# Mutating an antibody Fv against F40H6.5

Our target is the putative uncharacterized protein F40H6.5 of Caenorhabditis elegans: RMVNFANVMEVGDNITITGHIWQNASESTFNLYVGMDPKYLQSYISIHINMRWATDGIVYNYFWGMWNYQFESYSTRPFSRGLPYVLSVVRGINYYDVYGNGQFIKKFGIIGSVALHQVGAMYGYQQWNIDTVKMN

Our starting antibody, numbered sequentially along each chain, is: VH: QVQLVQSGAEVKKPGASVKVSCKASGYTFTSSYAMAWVRQAPGQGLEWMGFIDPYGGSTWYAQKFQGRVTMTRDTSTSTVYMELSSLRSEDTAVYYCARGPYDSSRYEGTNWFDPWGQGTLVTVSS VL: EIVLTQSPDFQSVTPKEKVTITCQASQSIGSYLLWYQQKPDQSPKLLIKYASQSFSGVPSRFSGSGSGTDFTLTINSLEAEDAATYYCQQYYSTPPLTFGGGTKVEIK

Co-folded model of the target and the binder:
Amino acid sequence: RMVNFANVMEVGDNITITGHIWQNASESTFNLYVGMDPKYLQSYISIHINMRWATDGIVYNYFWGMWNYQFESYSTRPFSRGLPYVLSVVRGINYYDVYGNGQFIKKFGIIGSVALHQVGAMYGYQQWNIDTVKMN
Amino acid sequence: QVQLVQSGAEVKKPGASVKVSCKASGYTFTSSYAMAWVRQAPGQGLEWMGFIDPYGGSTWYAQKFQGRVTMTRDTSTSTVYMELSSLRSEDTAVYYCARGPYDSSRYEGTNWFDPWGQGTLVTVSS
Amino acid sequence: EIVLTQSPDFQSVTPKEKVTITCQASQSIGSYLLWYQQKPDQSPKLLIKYASQSFSGVPSRFSGSGSGTDFTLTINSLEAEDAATYYCQQYYSTPPLTFGGGTKVEIK
């Protein structure tokens, strides 16, 4: 599910998605994009949040024309296959705070001044449903 | 039948500039792929110079070449260009363009090059 | 930037014998390593990605192994057409992407 924001995401803004994870899910992904066109696969990703259901956690990175794997980071997850979820992402000055089912799970640092400006879209995809999207 | 065809060999004097072209065919030039430039000095290994995204024209240069390299593209001819200025004798090399995945949907296995152009010899001599 | 050191620089090998080429990274790069083959007067061709995954159309005699700092390309039974220079490349940290210095393999 893609959502273009009416305005760029500001410091303090919160995006919350709800839905459920497929019983047979292998991956579930949420991205925030620089710019307003998440269908452009070469768009910069300010935060990439990837649940790899065959493992025990969540992988975080960003995309700036290439994936930079040295900045890959990791957290555990409070989510389970076949269950409902709530994912919240709160923009800070140079970071995102990530919450799963109301629990803080990750502070992800943002690299580069472009990533702090013009975050204008989200895209959530793969094996989960996104039922609601709420912005502050 | 993806093909990358480069311009011909060049001989330059120190201090000059060179502009090498790379014409792409057999795929959608502006989608899912970027173009890298990699050079190989005679009898030496490979050195990455940077990338260009042909859709928007965004570029990333290796720090060693910052300020001397400019990469551009012409979407109407499916061609990328690499210009290297202030040439010195150590810039003598074969210059390759190479297509790399440039697609945020493919997390693992990005940043490899297939195919490569045939190479362009640039000789810098006094 | 990440330095890749290949060994040996040169091998002369009897046909049908095993070839082993090593690549050592200056820091851990996980499995984010590629192997290329460059035949004389040709451009490089991709053989192995992600340290051990064969690229499409690569003969089964080629295999890659390793993780962290130490990586190996193996040719289990050398064929005449395998005479080439082999390069490793890291893609863990960029810019820049960096290559090893190469290993030249000749037929004895």

Every structure and every effect of a mutation here is a computed prediction, not a measurement.

Step 1. It would seem that heavy-chain Y102→T + D103→Y leaves predicted affinity far lower. In the starting CDR-H3, Y102 lies against target Q42, F63 and G65, and D103 touches target L41. The mutant cannot be placed reliably. Threonine may be too small to replace the ring, but either mutation could be responsible. We keep the starting design.

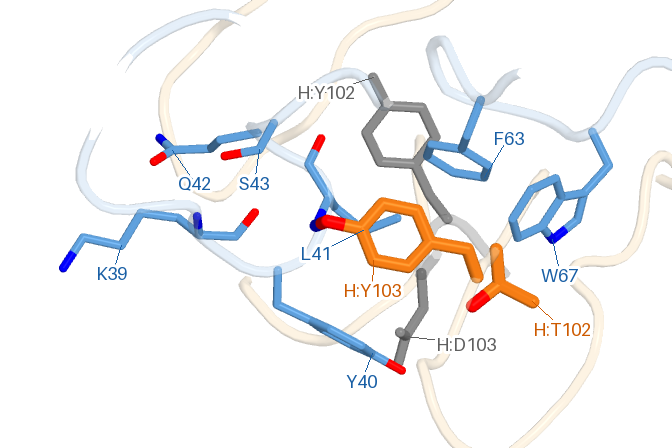
Heavy-chain Y102→T + D103→Y near target L41, Q42 and F63, with old side chains gray, new ones orange and target residues blue. In every panel, a dashed line is a polar contact in that particular model; the description keeps to bonds found in a majority of the models.

Step 2. The binder with heavy-chain Y107→L + light-chain Y92→T is expected to bind far less avidly than the running best. Y107, in CDR-H3, nestles among target H48, N61, W67, Y69 and E72, hydrogen-bonding to N61 and E72. Y92, in CDR-L3, rests on target Y69 and Q70. Leucine cannot make side-chain hydrogen bonds and threonine covers less surface, which may be why no dependable binding arrangement emerges. Both tyrosines stay.

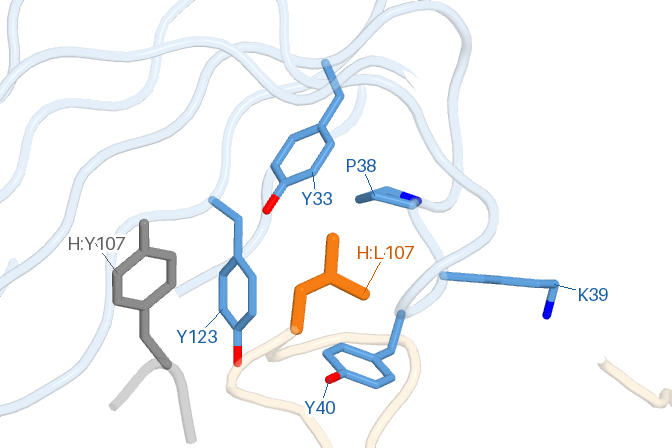
Heavy-chain Y107→L, old binder superimposed on new, with target Y33, K39, Y40 and Y123.

Step 3. Heavy-chain F51→L + S104→T is predicted to be a slight improvement. In CDR-H2, leucine keeps the hydrophobic contact with target M66. In CDR-H3, threonine keeps the backbone pairing with target L41 and the contacts with target I45 and F63. It also leans on L41, while its hydroxyl switches from that residue's backbone to target Y40's. We cannot divide the credit, and both mutations enter the running best.

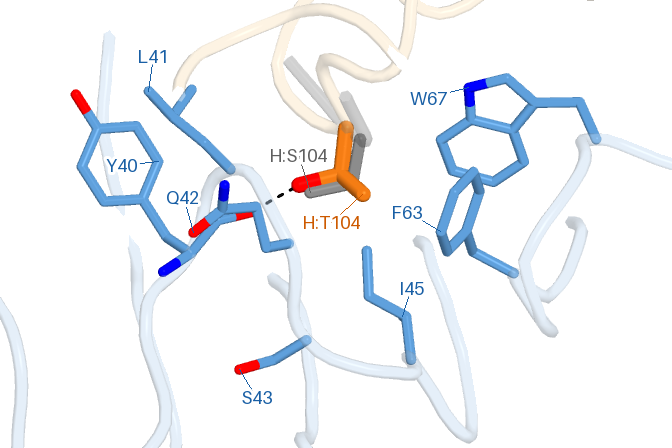
Heavy-chain S104→T among target Y40, L41, I45 and F63.

Step 4. For heavy-chain Y102→N + R106→W, computed affinity shows a steep decline from the running best. We again remove the ring that covers target Q42, F63 and G65, and put a bulky indole where arginine only grazed target W67. The new contacts are too uncertain to read. Two large losses now involve heavy-chain Y102, suggesting that it matters, though neither isolates it.

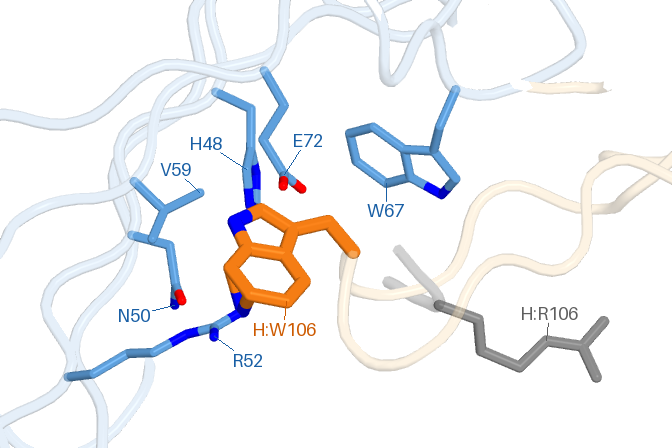
Heavy-chain R106→W, old binder superimposed on new, with target H48, R52, W67 and E72.

Step 5. The heavy-chain T104→S + S105→A variant is modelled as engaging the target slightly less strongly than the running best does. Serine hydrogen-bonds to the backbone of target Y40 and L41 but gives up packing against L41 and I45. Alanine stays against target Y125 and adds a backbone hydrogen bond to it. Perhaps the lost packing outweighs the added bonds. Neither mutation is kept.

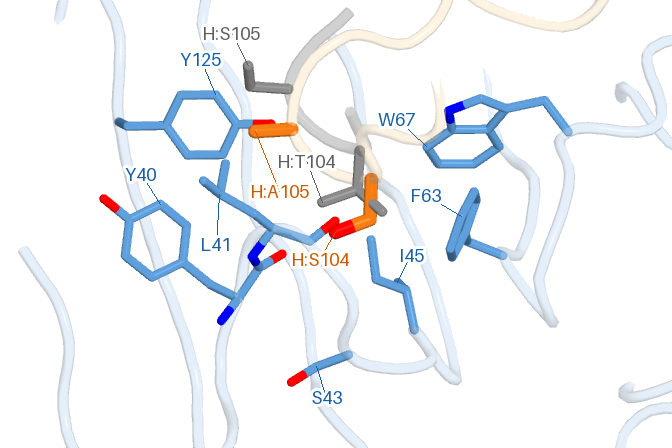
Heavy-chain T104→S + S105→A beside target L41, I45, F63 and Y125.

Step 6. It would seem that heavy-chain T104→S + light-chain P95→Y leaves predicted affinity about where it was. In CDR-L3, proline hardly reached target M66, whereas tyrosine meets target N68 and F71. The serine retains target I45 and F63 but loses packing against L41. Small effects may cancel, and the running best stands.

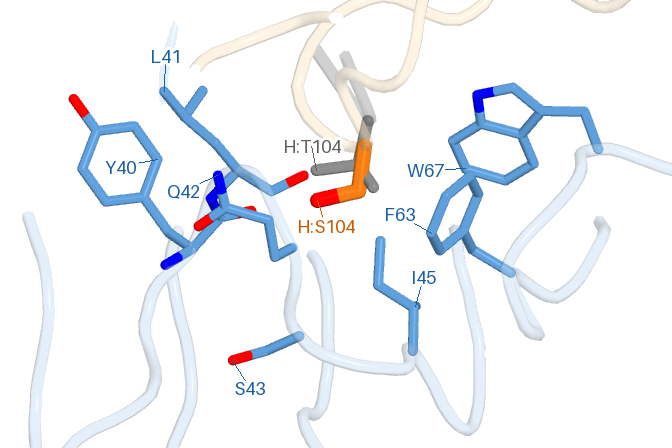
Heavy-chain T104→S with target Y40, L41, I45 and F63.

Step 7. The binder with heavy-chain T104→S + light-chain G30→R + light-chain Q53→K should, by prediction, bind slightly more avidly than the running best. Where glycine made no lasting contact, the CDR-L1 arginine forms a salt bridge with target E72. Position 53, in CDR-L2, stays clear of the target, and the serine keeps its backbone pairing with target L41 while packing less. The salt bridge is the likeliest contributor, though it is not tested alone. All three mutations carry forward.

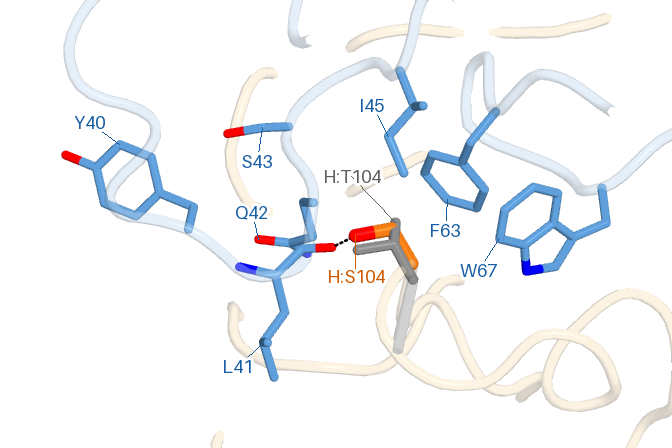
Heavy-chain T104→S near target L41, Q42, I45 and F63.

Step 8. Heavy-chain D103→S + light-chain K53→Q is predicted to be a large impairment. The aspartate only brushes target L41 and W67, and the lysine makes no steady contact, yet the mutant finds no convincing placement. The contacts do not explain this; possibly the aspartate helps shape CDR-H3. We discard the pair.

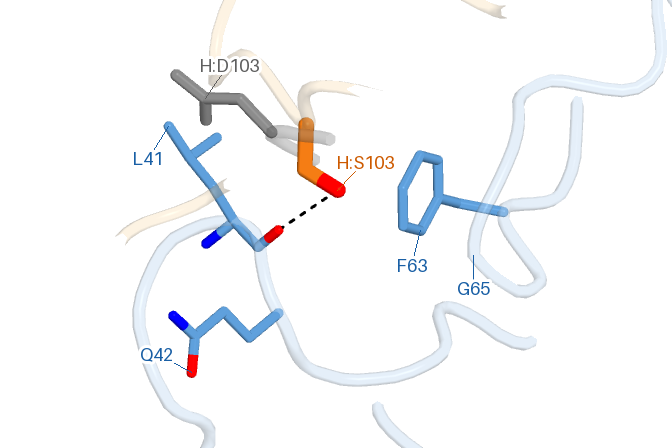
Heavy-chain D103→S beside target L41, Q42, F63 and G65.

Step 9. For heavy-chain D53→N + light-chain P95→Y, computed affinity shows an improvement over the running best. The CDR-H2 aspartate was by now scarcely touching target Q42; asparagine, whose amide can both donate and accept, hydrogen-bonds to it. The tyrosine reaches target F71, an aromatic contact that proline lacked. Since that tyrosine brought no net gain in step 6, the asparagine or the combination may be what helps. We keep both.

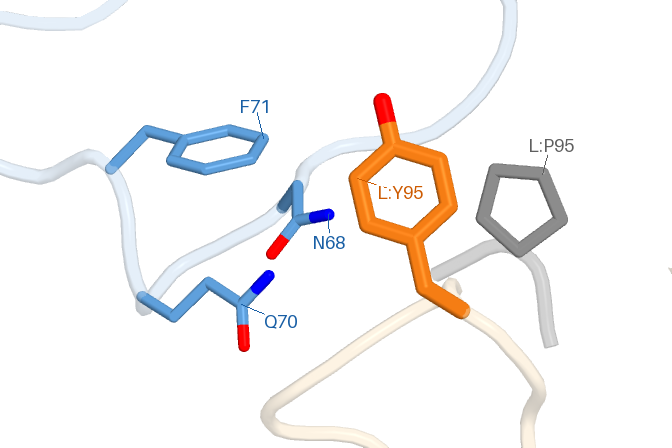
Light-chain P95→Y with target N68, Q70 and F71.

Step 10. The heavy-chain N53→D + heavy-chain S58→R + light-chain K53→Q variant is modelled as engaging the target far less strongly than the running best does. It removes the amide bonded to target Q42 and puts a long, charged side chain in CDR-H2 where serine skimmed target Y44. No trustworthy complex results. Earlier designs tolerated the aspartate, so any harm from it presumably depends on the accompanying residues.

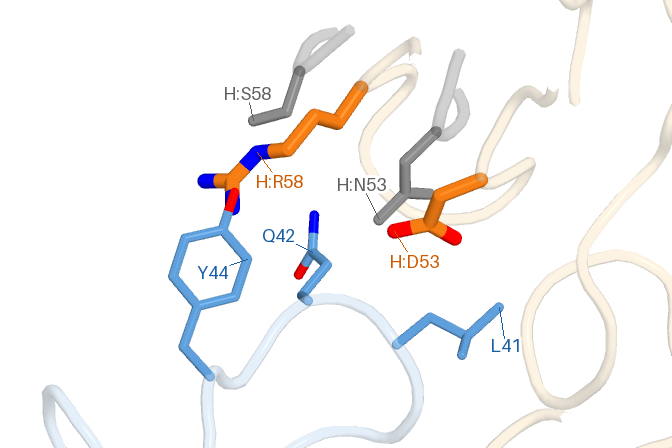
Heavy-chain N53→D + S58→R near target L41, Q42 and Y44.

Step 11. It would seem that heavy-chain S105→K + light-chain K53→Q leaves predicted affinity essentially unchanged. The new CDR-H3 lysine trades a backbone hydrogen bond to target Y125 for packing along target L41, Y123 and Y125, perhaps an even exchange. Light-chain position 53 still makes no steady contact, and its tolerance of glutamine here points toward heavy-chain D103→S as the trouble in step 8. The running best stays.

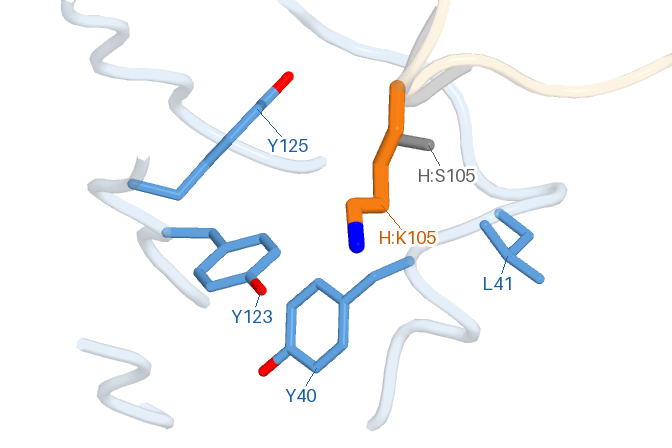
Heavy-chain S105→K among target Y40, L41, Y123 and Y125.

Step 12. The binder with heavy-chain L51→F + heavy-chain S58→R + light-chain K53→Q probably binds less avidly than the running best, according to the prediction. Phenylalanine still meets target M66, and arginine now lies against target Y44 and hydrogen-bonds to it. However, heavy-chain W60 loses target M66, and heavy-chain N53 loses its bond to target Q42. The larger ring may unsettle its neighbours. We keep none of these.

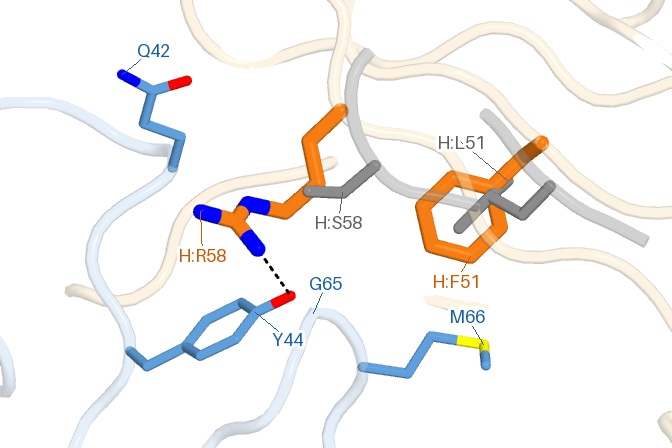
Heavy-chain L51→F + S58→R with target Q42, Y44, G65 and M66.

Step 13. Heavy-chain S58→R + light-chain K53→Q is predicted to be a wash, so the running best holds. Arginine gains packing against target Y44, but hydrogen bonds to target Q42 and Y40 disappear, and light-chain R30 comes close to the similarly charged target R52. This pair gives us a control: adding heavy-chain N53→D produces the large loss of step 10, and adding heavy-chain L51→F the probable loss of step 12.

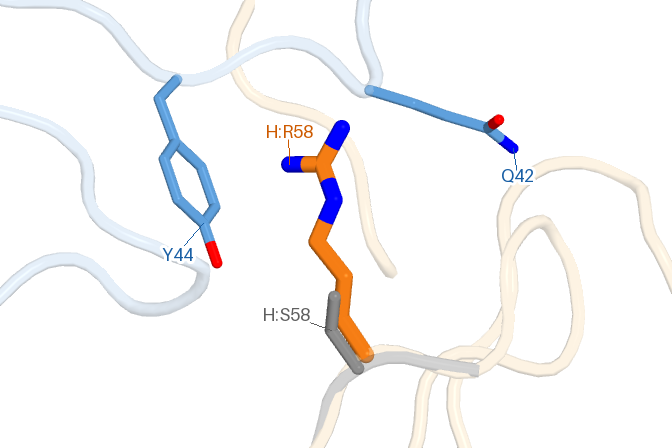
Heavy-chain S58→R beside target Q42 and Y44.

Step 14. For heavy-chain S58→R + heavy-chain E108→Q + light-chain K53→Q, computed affinity shows a steep decline from the running best. In CDR-H3, glutamate lightly touched target R52 and Y69. The antibody now shifts, with heavy-chain Q108 meeting target W67 and Y125, heavy-chain R58 moving to target W64, and contacts with target Q42 lost. Only E108→Q separates this from step 13, so the negative charge near target R52 may help orient the binder.

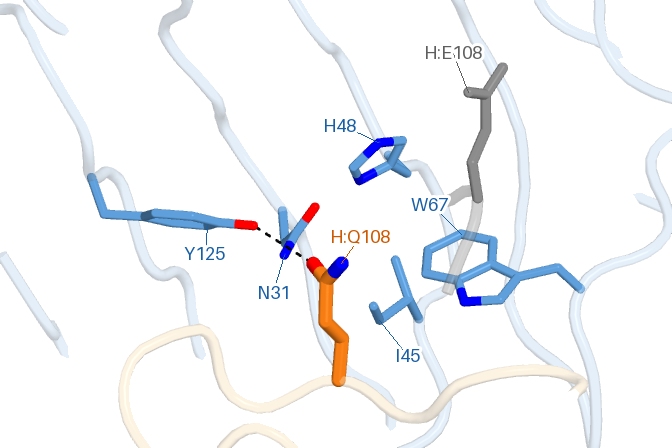
Heavy-chain E108→Q, old binder superimposed on new, with target H48, W67 and Y125.

The best design overall comes from step 9 and carries heavy-chain F51→L + D53→N and light-chain G30→R + Q53→K + P95→Y. It is predicted to bind far better than the start, with moderate confidence in the modelled interface.

Here is its sequence: VH: QVQLVQSGAEVKKPGASVKVSCKASGYTFTSSYAMAWVRQAPGQGLEWMGLINPYGGSTWYAQKFQGRVTMTRDTSTSTVYMELSSLRSEDTAVYYCARGPYDSSRYEGTNWFDPWGQGTLVTVSS VL: EIVLTQSPDFQSVTPKEKVTITCQASQSIRSYLLWYQQKPDQSPKLLIKYASKSFSGVPSRFSGSGSGTDFTLTINSLEAEDAATYYCQQYYSTYPLTFGGGTKVEIK

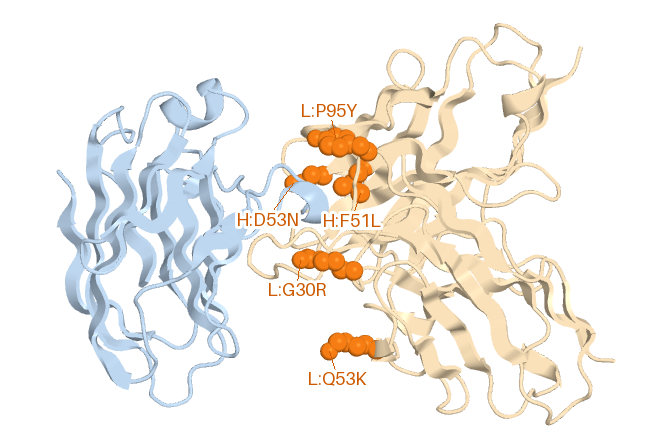
The final complex, target pale blue and binder pale orange, with side chains that differ from the start as orange spheres.

So what does this target want? The predictions favor a largely aromatic core: heavy-chain Y102 against target Q42 and F63, heavy-chain Y107 bonded to target N61 and E72, heavy-chain W60 across target W64 to M66, and light-chain Y32, Y91 and Y92 around target Y69. A small hydroxyl side chain at heavy-chain 104 suits the target backbone at Y40 and L41.

Around that core, they favor an amide at heavy-chain 53 for target Q42 and probably leucine at heavy-chain 51 for target M66. Light-chain R30 for target E72 and light-chain Y95 for target F71 also belong to the favored design, although their gains come only in combinations.

They argue against shrinking the core tyrosines or neutralizing heavy-chain E108 and probably D103, however slight those acids' contacts look. Long basic side chains at heavy-chain 58 or 105 add local contacts without any predicted gain in the combinations tried.